Variants of a nanobody against a DUF4258 domain-containing protein

The target was a DUF4258 domain-containing protein from Cyanophyceae, or possibly one domain of it: MNQQPDYQVEKTALIKELSLLGIKHTPEKIVRIARQPDGKIVFLEEGNTEAGLQHILENHFDQFTDVGIEPHQIPDAVIAAVTQGRIVGYQGRKKTRLIYEVSFNSKIHYIAVTISNNGYIVGANPRTSP

The starting nanobody, numbered sequentially along its chain, was: EVQLVESGGGVVQPGRSLRLSCAASGFPIKYWSMHWVRQAPGKGLEWIGNIRVLRETNYNPSLKSLVTISRDDSTNTLYLQMNSLRAEDTAIYYCARSPSSRSPGNISALDSWGKGTLVTVSS

The predicted pose of the binder on its target:
Amino acid sequence: MNQQPDYQVEKTALIKELSLLGIKHTPEKIVRIARQPDGKIVFLEEGNTEAGLQHILENHFDQFTDVGIEPHQIPDAVIAAVTQGRIVGYQGRKKTRLIYEVSFNSKIHYIAVTISNNGYIVGANPRTSP
Amino acid sequence: EVQLVESGGGVVQPGRSLRLSCAASGFPIKYWSMHWVRQAPGKGLEWIGNIRVLRETNYNPSLKSLVTISRDDSTNTLYLQMNSLRAEDTAIYYCARSPSSRSPGNISALDSWGKGTLVTVSS
């Protein structure tokens, strides 16, 4: 799915756009990148223990599996949530982690995602309800 | 295109060690459950073990002391280290991928397989 030629062209163009906008990123570490409906570019990097895909896997892979999203699917599910999902709430005291309702794997999922001001996907976790 | 290509098989004397490789392409193995399975002549498939996200491993209890599964994420390569080889370890060795991180011994859940590499343990 993420191996389709059209996505690879779009990924390359979006990464170039990040560079032109002066947005800090590590191009070779970008796992997924997409544009939100409002035009903002969001991207998930391999990351580290504090942020990104490594952080999500280390803290939440079992929770994603419990709701029917296998670890290899997490990047697509998170991107689907933030590009196609409906915001139905927030998580945390500062209300910085938005909860997205999205259809994925033929099931409604609730995925809470923190996105930085520059579009970097910091973290995500699944939920069983809004 | 998902591809898995095993290598490292051949003829080896009893008591020796052998490391098999499985080169994967079309997907990043570190986010999948990756498995080794073998089939001895005239026998059914025997699950050897797996490695999954965060390098968690599970092994067939009957083989646990004889094998080690590892991977190199930078080369997208899966390994099977086999020690103290015996004639009964003669088999075709396959690497395979599972979409599921649960029930690791369930061979029917494996969705992509390599063509196998023959290991012959003979004097």

Nothing was measured at the bench: all structures and effects on binding are a model's predictions.

1. The first variant was G26N+Y31H, both in CDR1. Gly26 had no lasting target contact, while Tyr31 lay against target Leu53, Leu57 and His72 and shared a backbone-to-backbone hydrogen bond with His72. The predicted verdict was reduced binding, so the starting design remained the parent. The variant could not be placed reliably on the target. Histidine may have been too polar for the leucine patch, but either mutation could have been responsible.

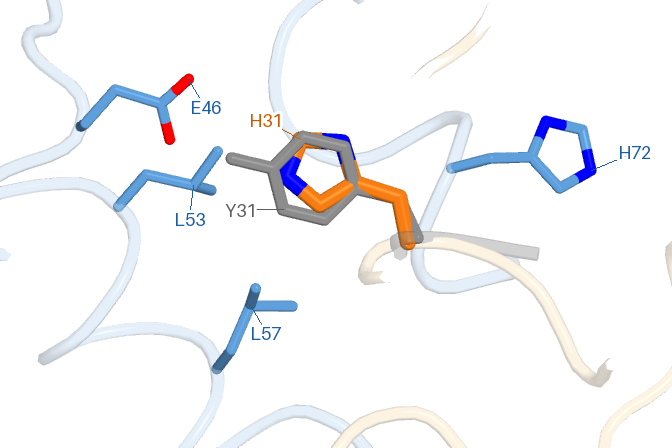
Y31H is shown with target Glu46, Leu53, Leu57 and His72, with the old side chain in gray, the new one in orange and target residues in blue. Here and below, any dashes link polar atoms that lie close in one sampled model; only those that persist from model to model count as bonds in the text.

2. V53I+P99Y changed CDR2 and CDR3. Binder Val53 rested on target Leu57, Phe61 and Pro71, whereas Pro99 only grazed target Glu70 and His72. If tested, the variant would be expected to come out behind the parent. Its binding geometry was uncertain. An extra methyl group may have crowded the valine's site, or losing proline may have loosened CDR3.

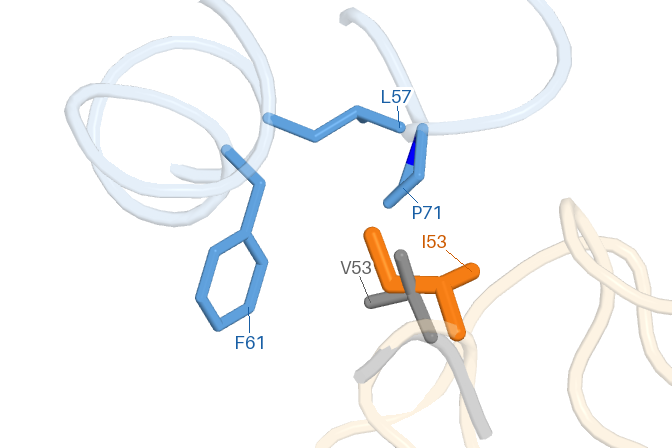
V53I is laid onto the parent's pose beside target Leu57, Phe61 and Pro71.

3. Y31R+R102Y replaced the tyrosine on target Leu53, Leu57 and His72, together with a CDR3 arginine that touched target Thr65 and formed a salt bridge with Asp66. The computed effect on binding was strongly negative. No dependable arrangement emerged. Placing a charge beside leucines and removing one that paired with an aspartate could both have been costly.

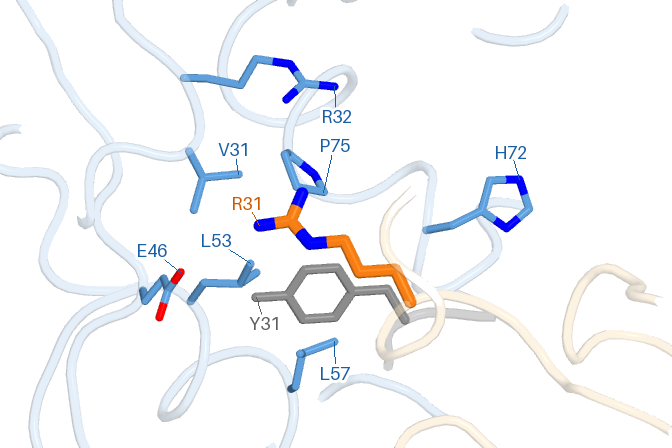
Y31R is laid onto the parent's pose among target Val31, Arg32, Glu46, Leu53, Leu57, His72 and Pro75.

4. W32F altered the CDR1 tryptophan that leaned on target His72. Set against the parent, the variant was inferior in predicted binding. Its contacts could not be read with confidence. Phenylalanine is also aromatic, so the loss suggested that the broader ring system of tryptophan mattered, either for covering the histidine or for supporting the loop.

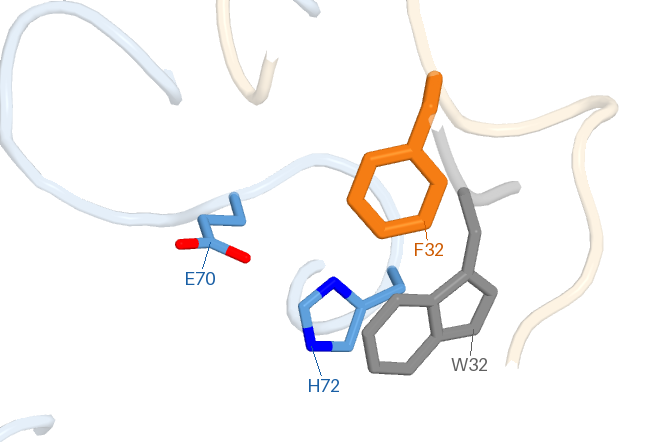
W32F is shown with target Glu70 and His72.

5. Y31L+L54M changed binder Tyr31, on target Leu53, Leu57 and His72, and CDR2 Leu54, on target Glu58 and Phe61. As the model saw it, this was a large gain for binding, and the variant became the parent. Leu31 kept the tyrosine's contacts, including the backbone hydrogen bond, while Met54 touched target Leu57 as well as Glu58 and Phe61. A compact, nonpolar side chain at position 31 plausibly fitted the target leucines better, although this comparison alone could not divide the credit.

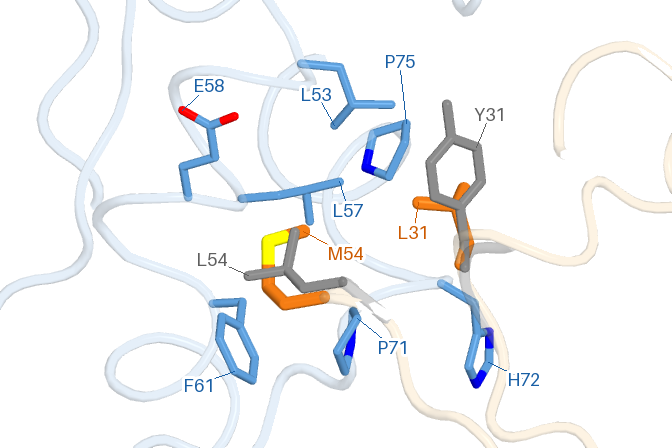
Y31L+L54M is shown with target Leu53, Leu57, Glu58, Phe61, Pro71, His72 and Pro75.

6. W32L put a branched aliphatic side chain in place of the tryptophan against target His72. The modelled verdict was greatly reduced binding, and the parent was retained. The variant had no convincing position on the target. Leucine offers neither the area nor the flat aromatic face of tryptophan, and both probably helped beside the histidine ring.

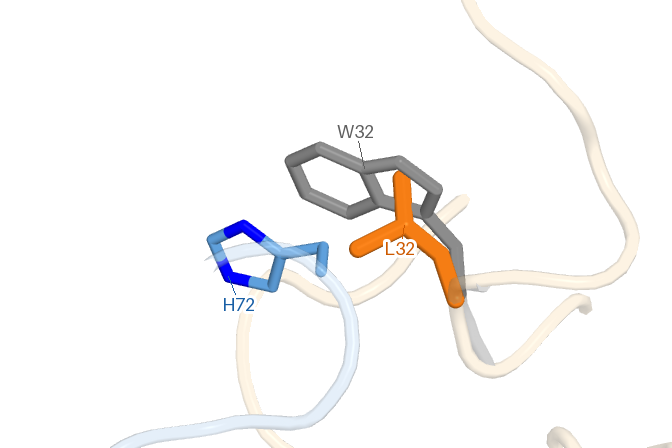
W32L is laid onto the parent's pose next to target His72.

7. S101L changed a CDR3 serine that hydrogen-bonded to target Glu70 through both backbone and side chain and sat against target Pro71. In a test, this variant would be expected to fall far behind the parent. Its placement was unresolved. Leucine has no hydroxyl to offer the glutamate, and its bulk may also have kept the binder's backbone from approaching closely.

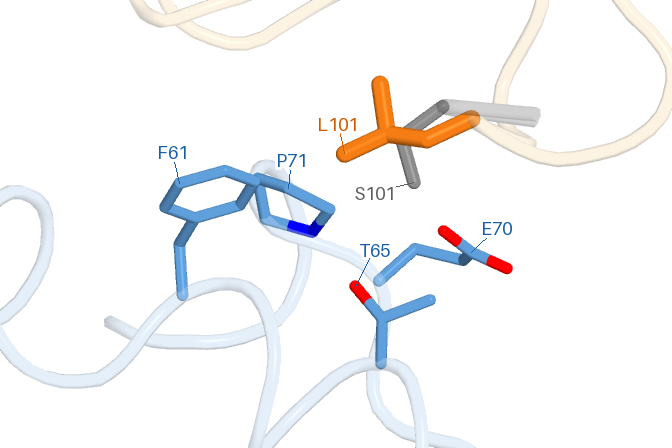
S101L is shown with target Phe61, Thr65, Glu70 and Pro71.

8. S100R replaced the neighboring serine, which only brushed target Glu70. The predicted effect on binding was neutral, and the mutation was not carried forward. Arg100 likewise made only slight contact with Glu70, while binder Arg102 gained a hydrogen bond to the backbone of target Asp62. The new positive charge formed no salt bridge, which may explain why being near a glutamate brought no clear benefit.

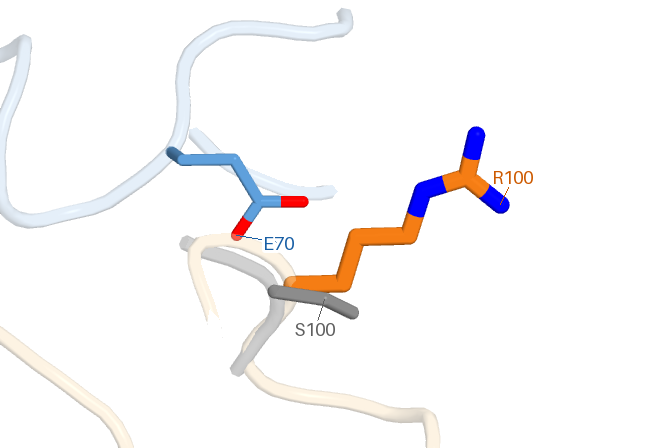
S100R is shown with target Glu70.

9. M54L returned leucine to the position where methionine touched target Leu57, Glu58 and Phe61. Compared with the parent, the variant was superior in computed binding and took its place. Leu54 kept the same partners, binder Arg52 settled against target Phe61, and binder Arg102 gained the hydrogen bond to the target's Asp62 backbone. Leucine, being less flexible than methionine, may have filled the site at a lower cost in freedom of motion. This design differed from the start only by Y31L, which tied the earlier gain to that mutation.

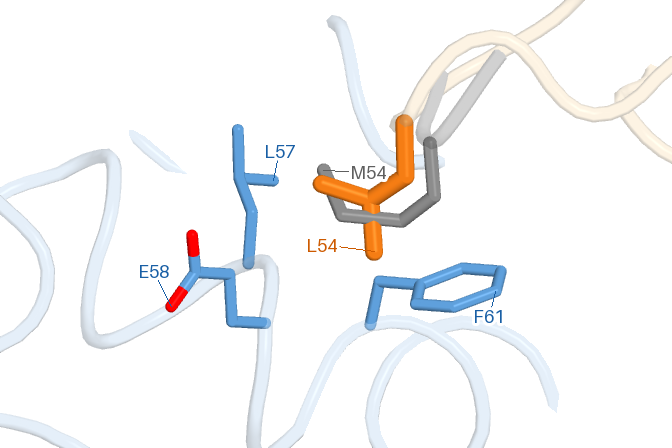
M54L is shown with target Leu57, Glu58 and Phe61.

10. W32Y exchanged the tryptophan on target His72 for tyrosine. In the model's view, this was a loss for binding. Tyr32 still lay against His72 and added a hydrogen bond to it, but binder Leu31 lost its packing with target Leu53, and binder Arg52 and Val53 lost theirs with target Phe61. The new bond apparently did not repay the looser fit elsewhere.

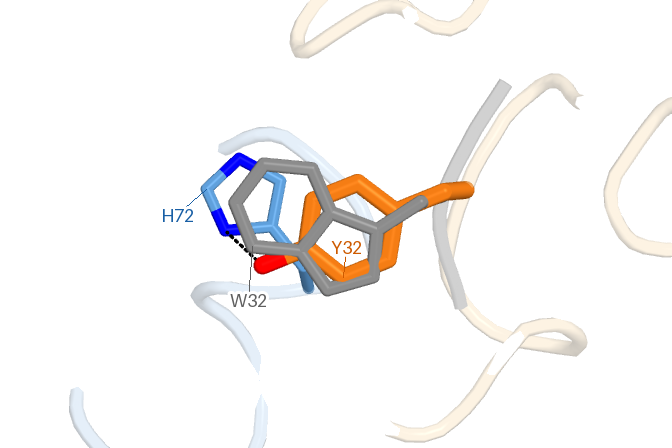
W32Y is shown with target His72.

11. S100D+R102W changed CDR3, where Ser100 skimmed target Glu70. Binder Arg102 by now formed salt bridges with target Asp62 and Asp66, bonded to the Asp62 backbone and rested on Thr65. The computed verdict was sharply reduced binding. No trustworthy complex was obtained. Removing a positive charge while adding a negative one probably suited this acidic surface poorly, though the separate costs were unknown.

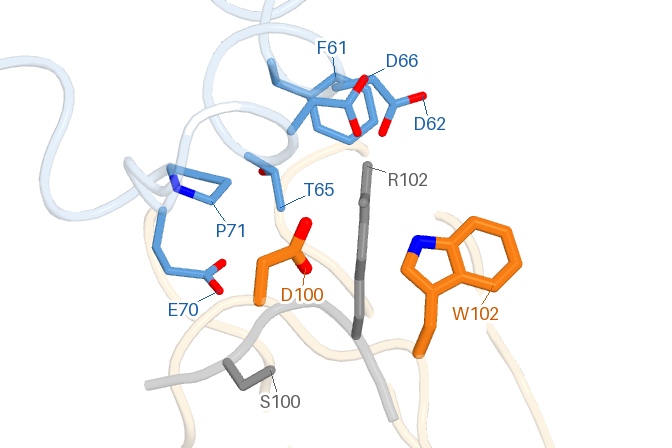
S100D+R102W is laid onto the parent's pose with target Phe61, Asp62, Thr65, Asp66, Glu70 and Pro71.

12. S100I placed isoleucine where serine had only a glancing contact with target Glu70. The variant was predicted to come out ahead of the parent and became the new parent. Ile100 itself scarcely reached Glu70, but binder Leu31 gained contact with target Pro75, while binder Arg52 eased away from target Phe61. The local contacts did not explain the gain. The branched side chain may have acted indirectly by shaping CDR3.

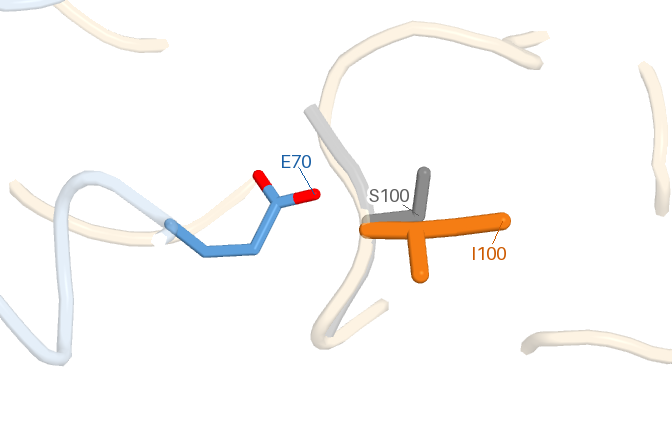
S100I is shown with target Glu70.

13. L54H+S101T altered the leucine on target Leu57, Glu58 and Phe61 and the serine at target Glu70 and Pro71. The modelled effect on binding was strongly negative. Both new residues kept the old contacts, and His54 added a hydrogen bond to the backbone of target Leu57. However, binder Leu31 lost target Pro75, and binder Pro99 lost a backbone hydrogen bond it had been making to target His72. A polar ring on a largely nonpolar patch, or threonine's extra methyl group, may have disturbed the wider fit.

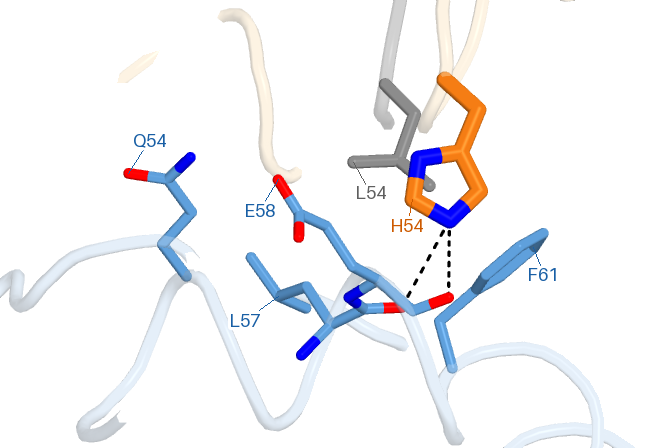
L54H is shown with target Gln54, Leu57, Glu58 and Phe61.

14. P28Y+V53W introduced aromatic residues at CDR1 Pro28, which had no persistent target contact, and at binder Val53, which sat against target Leu57, Phe61 and Pro71. Set beside the parent, the variant was far inferior in predicted binding. The model could not settle on its orientation. As with V53I, crowding at position 53 was a plausible cause, but neither substitution was tried alone.

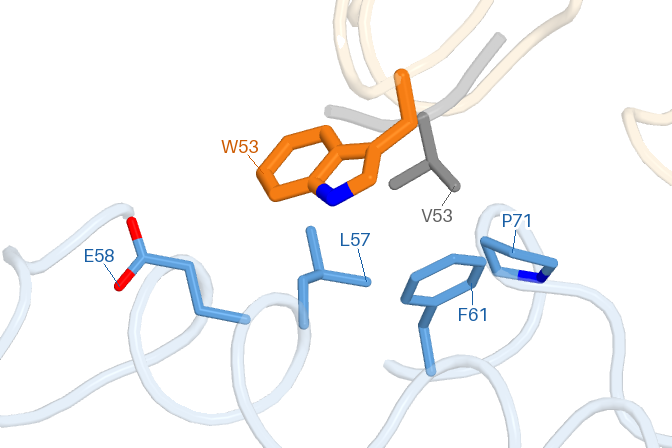
V53W is shown with target Leu57, Glu58, Phe61 and Pro71.

15. G26N+L54F changed binder Gly26, now just within reach of target Gln3, and binder Leu54, on target Leu57, Glu58 and Phe61. By the model's reckoning, this was a large loss for binding. No reliable contacts could be assigned. The rigid phenyl ring may have fitted poorly, or CDR1 may have needed the backbone freedom of glycine, since both variants containing G26N fell behind.

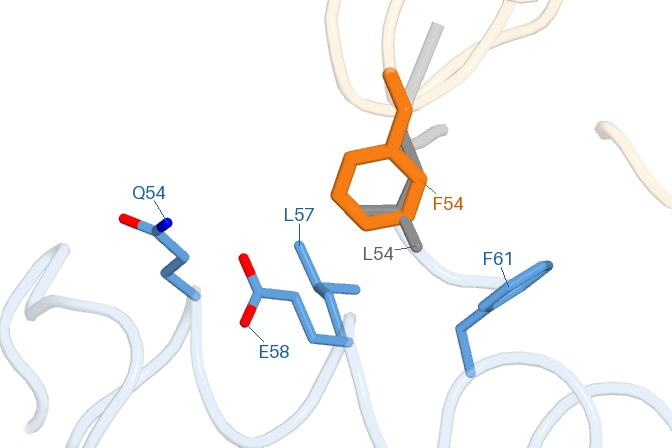
L54F is shown with target Gln54, Leu57, Glu58 and Phe61.

16. R52L replaced a CDR2 arginine that only lightly touched target Phe61. The predicted verdict was much weaker binding. Leu52 made no stable target contact, and the nanobody shifted: its Leu31 lost target Pro75, its Val53 lost target Phe61, and its Leu54 lost target Leu57. The arginine therefore seemed to help position other binder residues despite making little contact itself.

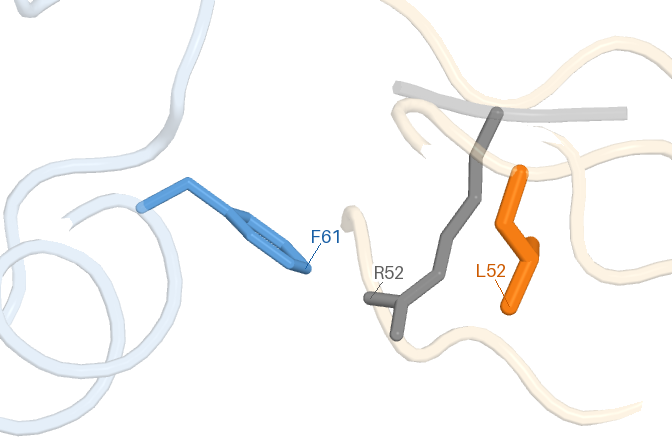
R52L is shown with target Phe61.

17. S101R changed the serine that hydrogen-bonded to target Glu70 and touched Pro71. If assayed, the variant would be expected to trail the parent by a wide margin. Arg101 lay along target Thr65 and Glu70, keeping the backbone hydrogen bond but not the side-chain one. New contacts joined binder Leu31, Pro99 and Ile100 to target Pro71, Glu70 and Phe61, respectively. Meanwhile, Leu31 lost its backbone bond with target His72 and its contact with Pro75, and binder Leu54 lost target Leu57. The long side chain probably forced a less favorable seating.

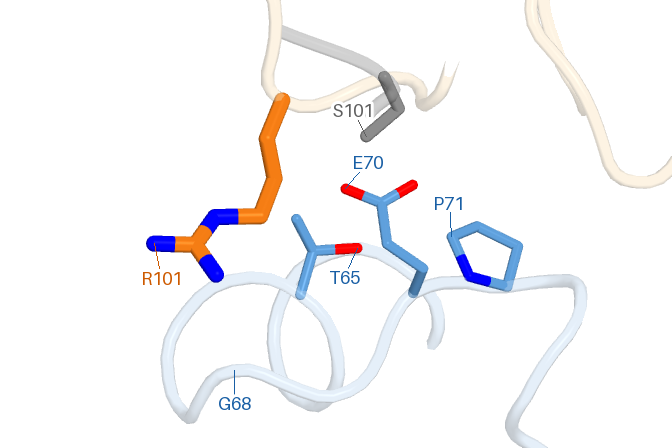
S101R is shown with target Thr65, Gly68, Glu70 and Pro71.

The best design overall was variant 12, carrying Y31L+S100I. Its interface was modelled with confidence, and its predicted binding was far better than that of the start.

Its sequence was: EVQLVESGGGVVQPGRSLRLSCAASGFPIKLWSMHWVRQAPGKGLEWIGNIRVLRETNYNPSLKSLVTISRDDSTNTLYLQMNSLRAEDTAIYYCARSPISRSPGNISALDSWGKGTLVTVSS

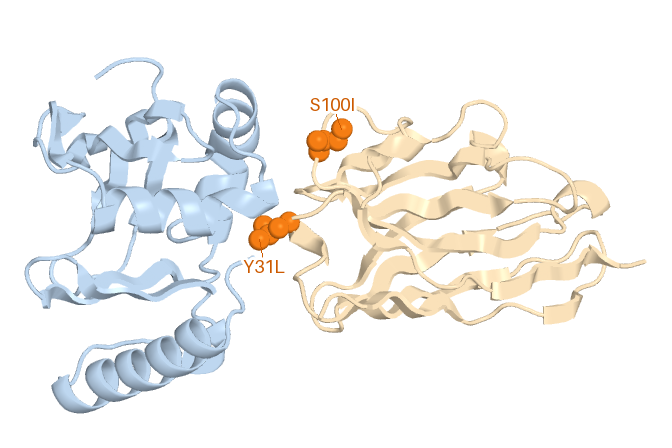
The whole final complex is shown with the target in pale blue, the binder in pale orange and the side chains changed by Y31L+S100I as orange spheres.

For this target, the predictions favored compact, nonpolar side chains over the surface formed by its Leu53, Leu57, Phe61, Pro71 and Pro75. On the binder, that meant Leu31, Val53 and Leu54, with Leu31 also bonded backbone to backbone with target His72. That histidine was best served by the large aromatic face of binder Trp32, alongside packing and a backbone hydrogen bond from binder Pro99.

At the target's acidic residues, the favored design used a small hydrogen-bonding side chain, Ser101, for target Glu70 and a positive one, Arg102, for target Asp62 and Asp66. Binder Lys30 also formed a salt bridge with target Glu46, though it was never varied. Binder Arg52 and Ile100 were preferred despite little direct contact, probably as supports.

The predictions argued against shrinking binder Trp32, enlarging Ser101 or exchanging Arg52 for leucine. Less certainly, because the mutations came in pairs, they disfavored polar or charged residues at binder position 31, extra bulk at 53, aromatic rings at 54 and loss of the charge at 102. An added hydrogen bond was not enough to improve predicted binding when packing elsewhere was lost.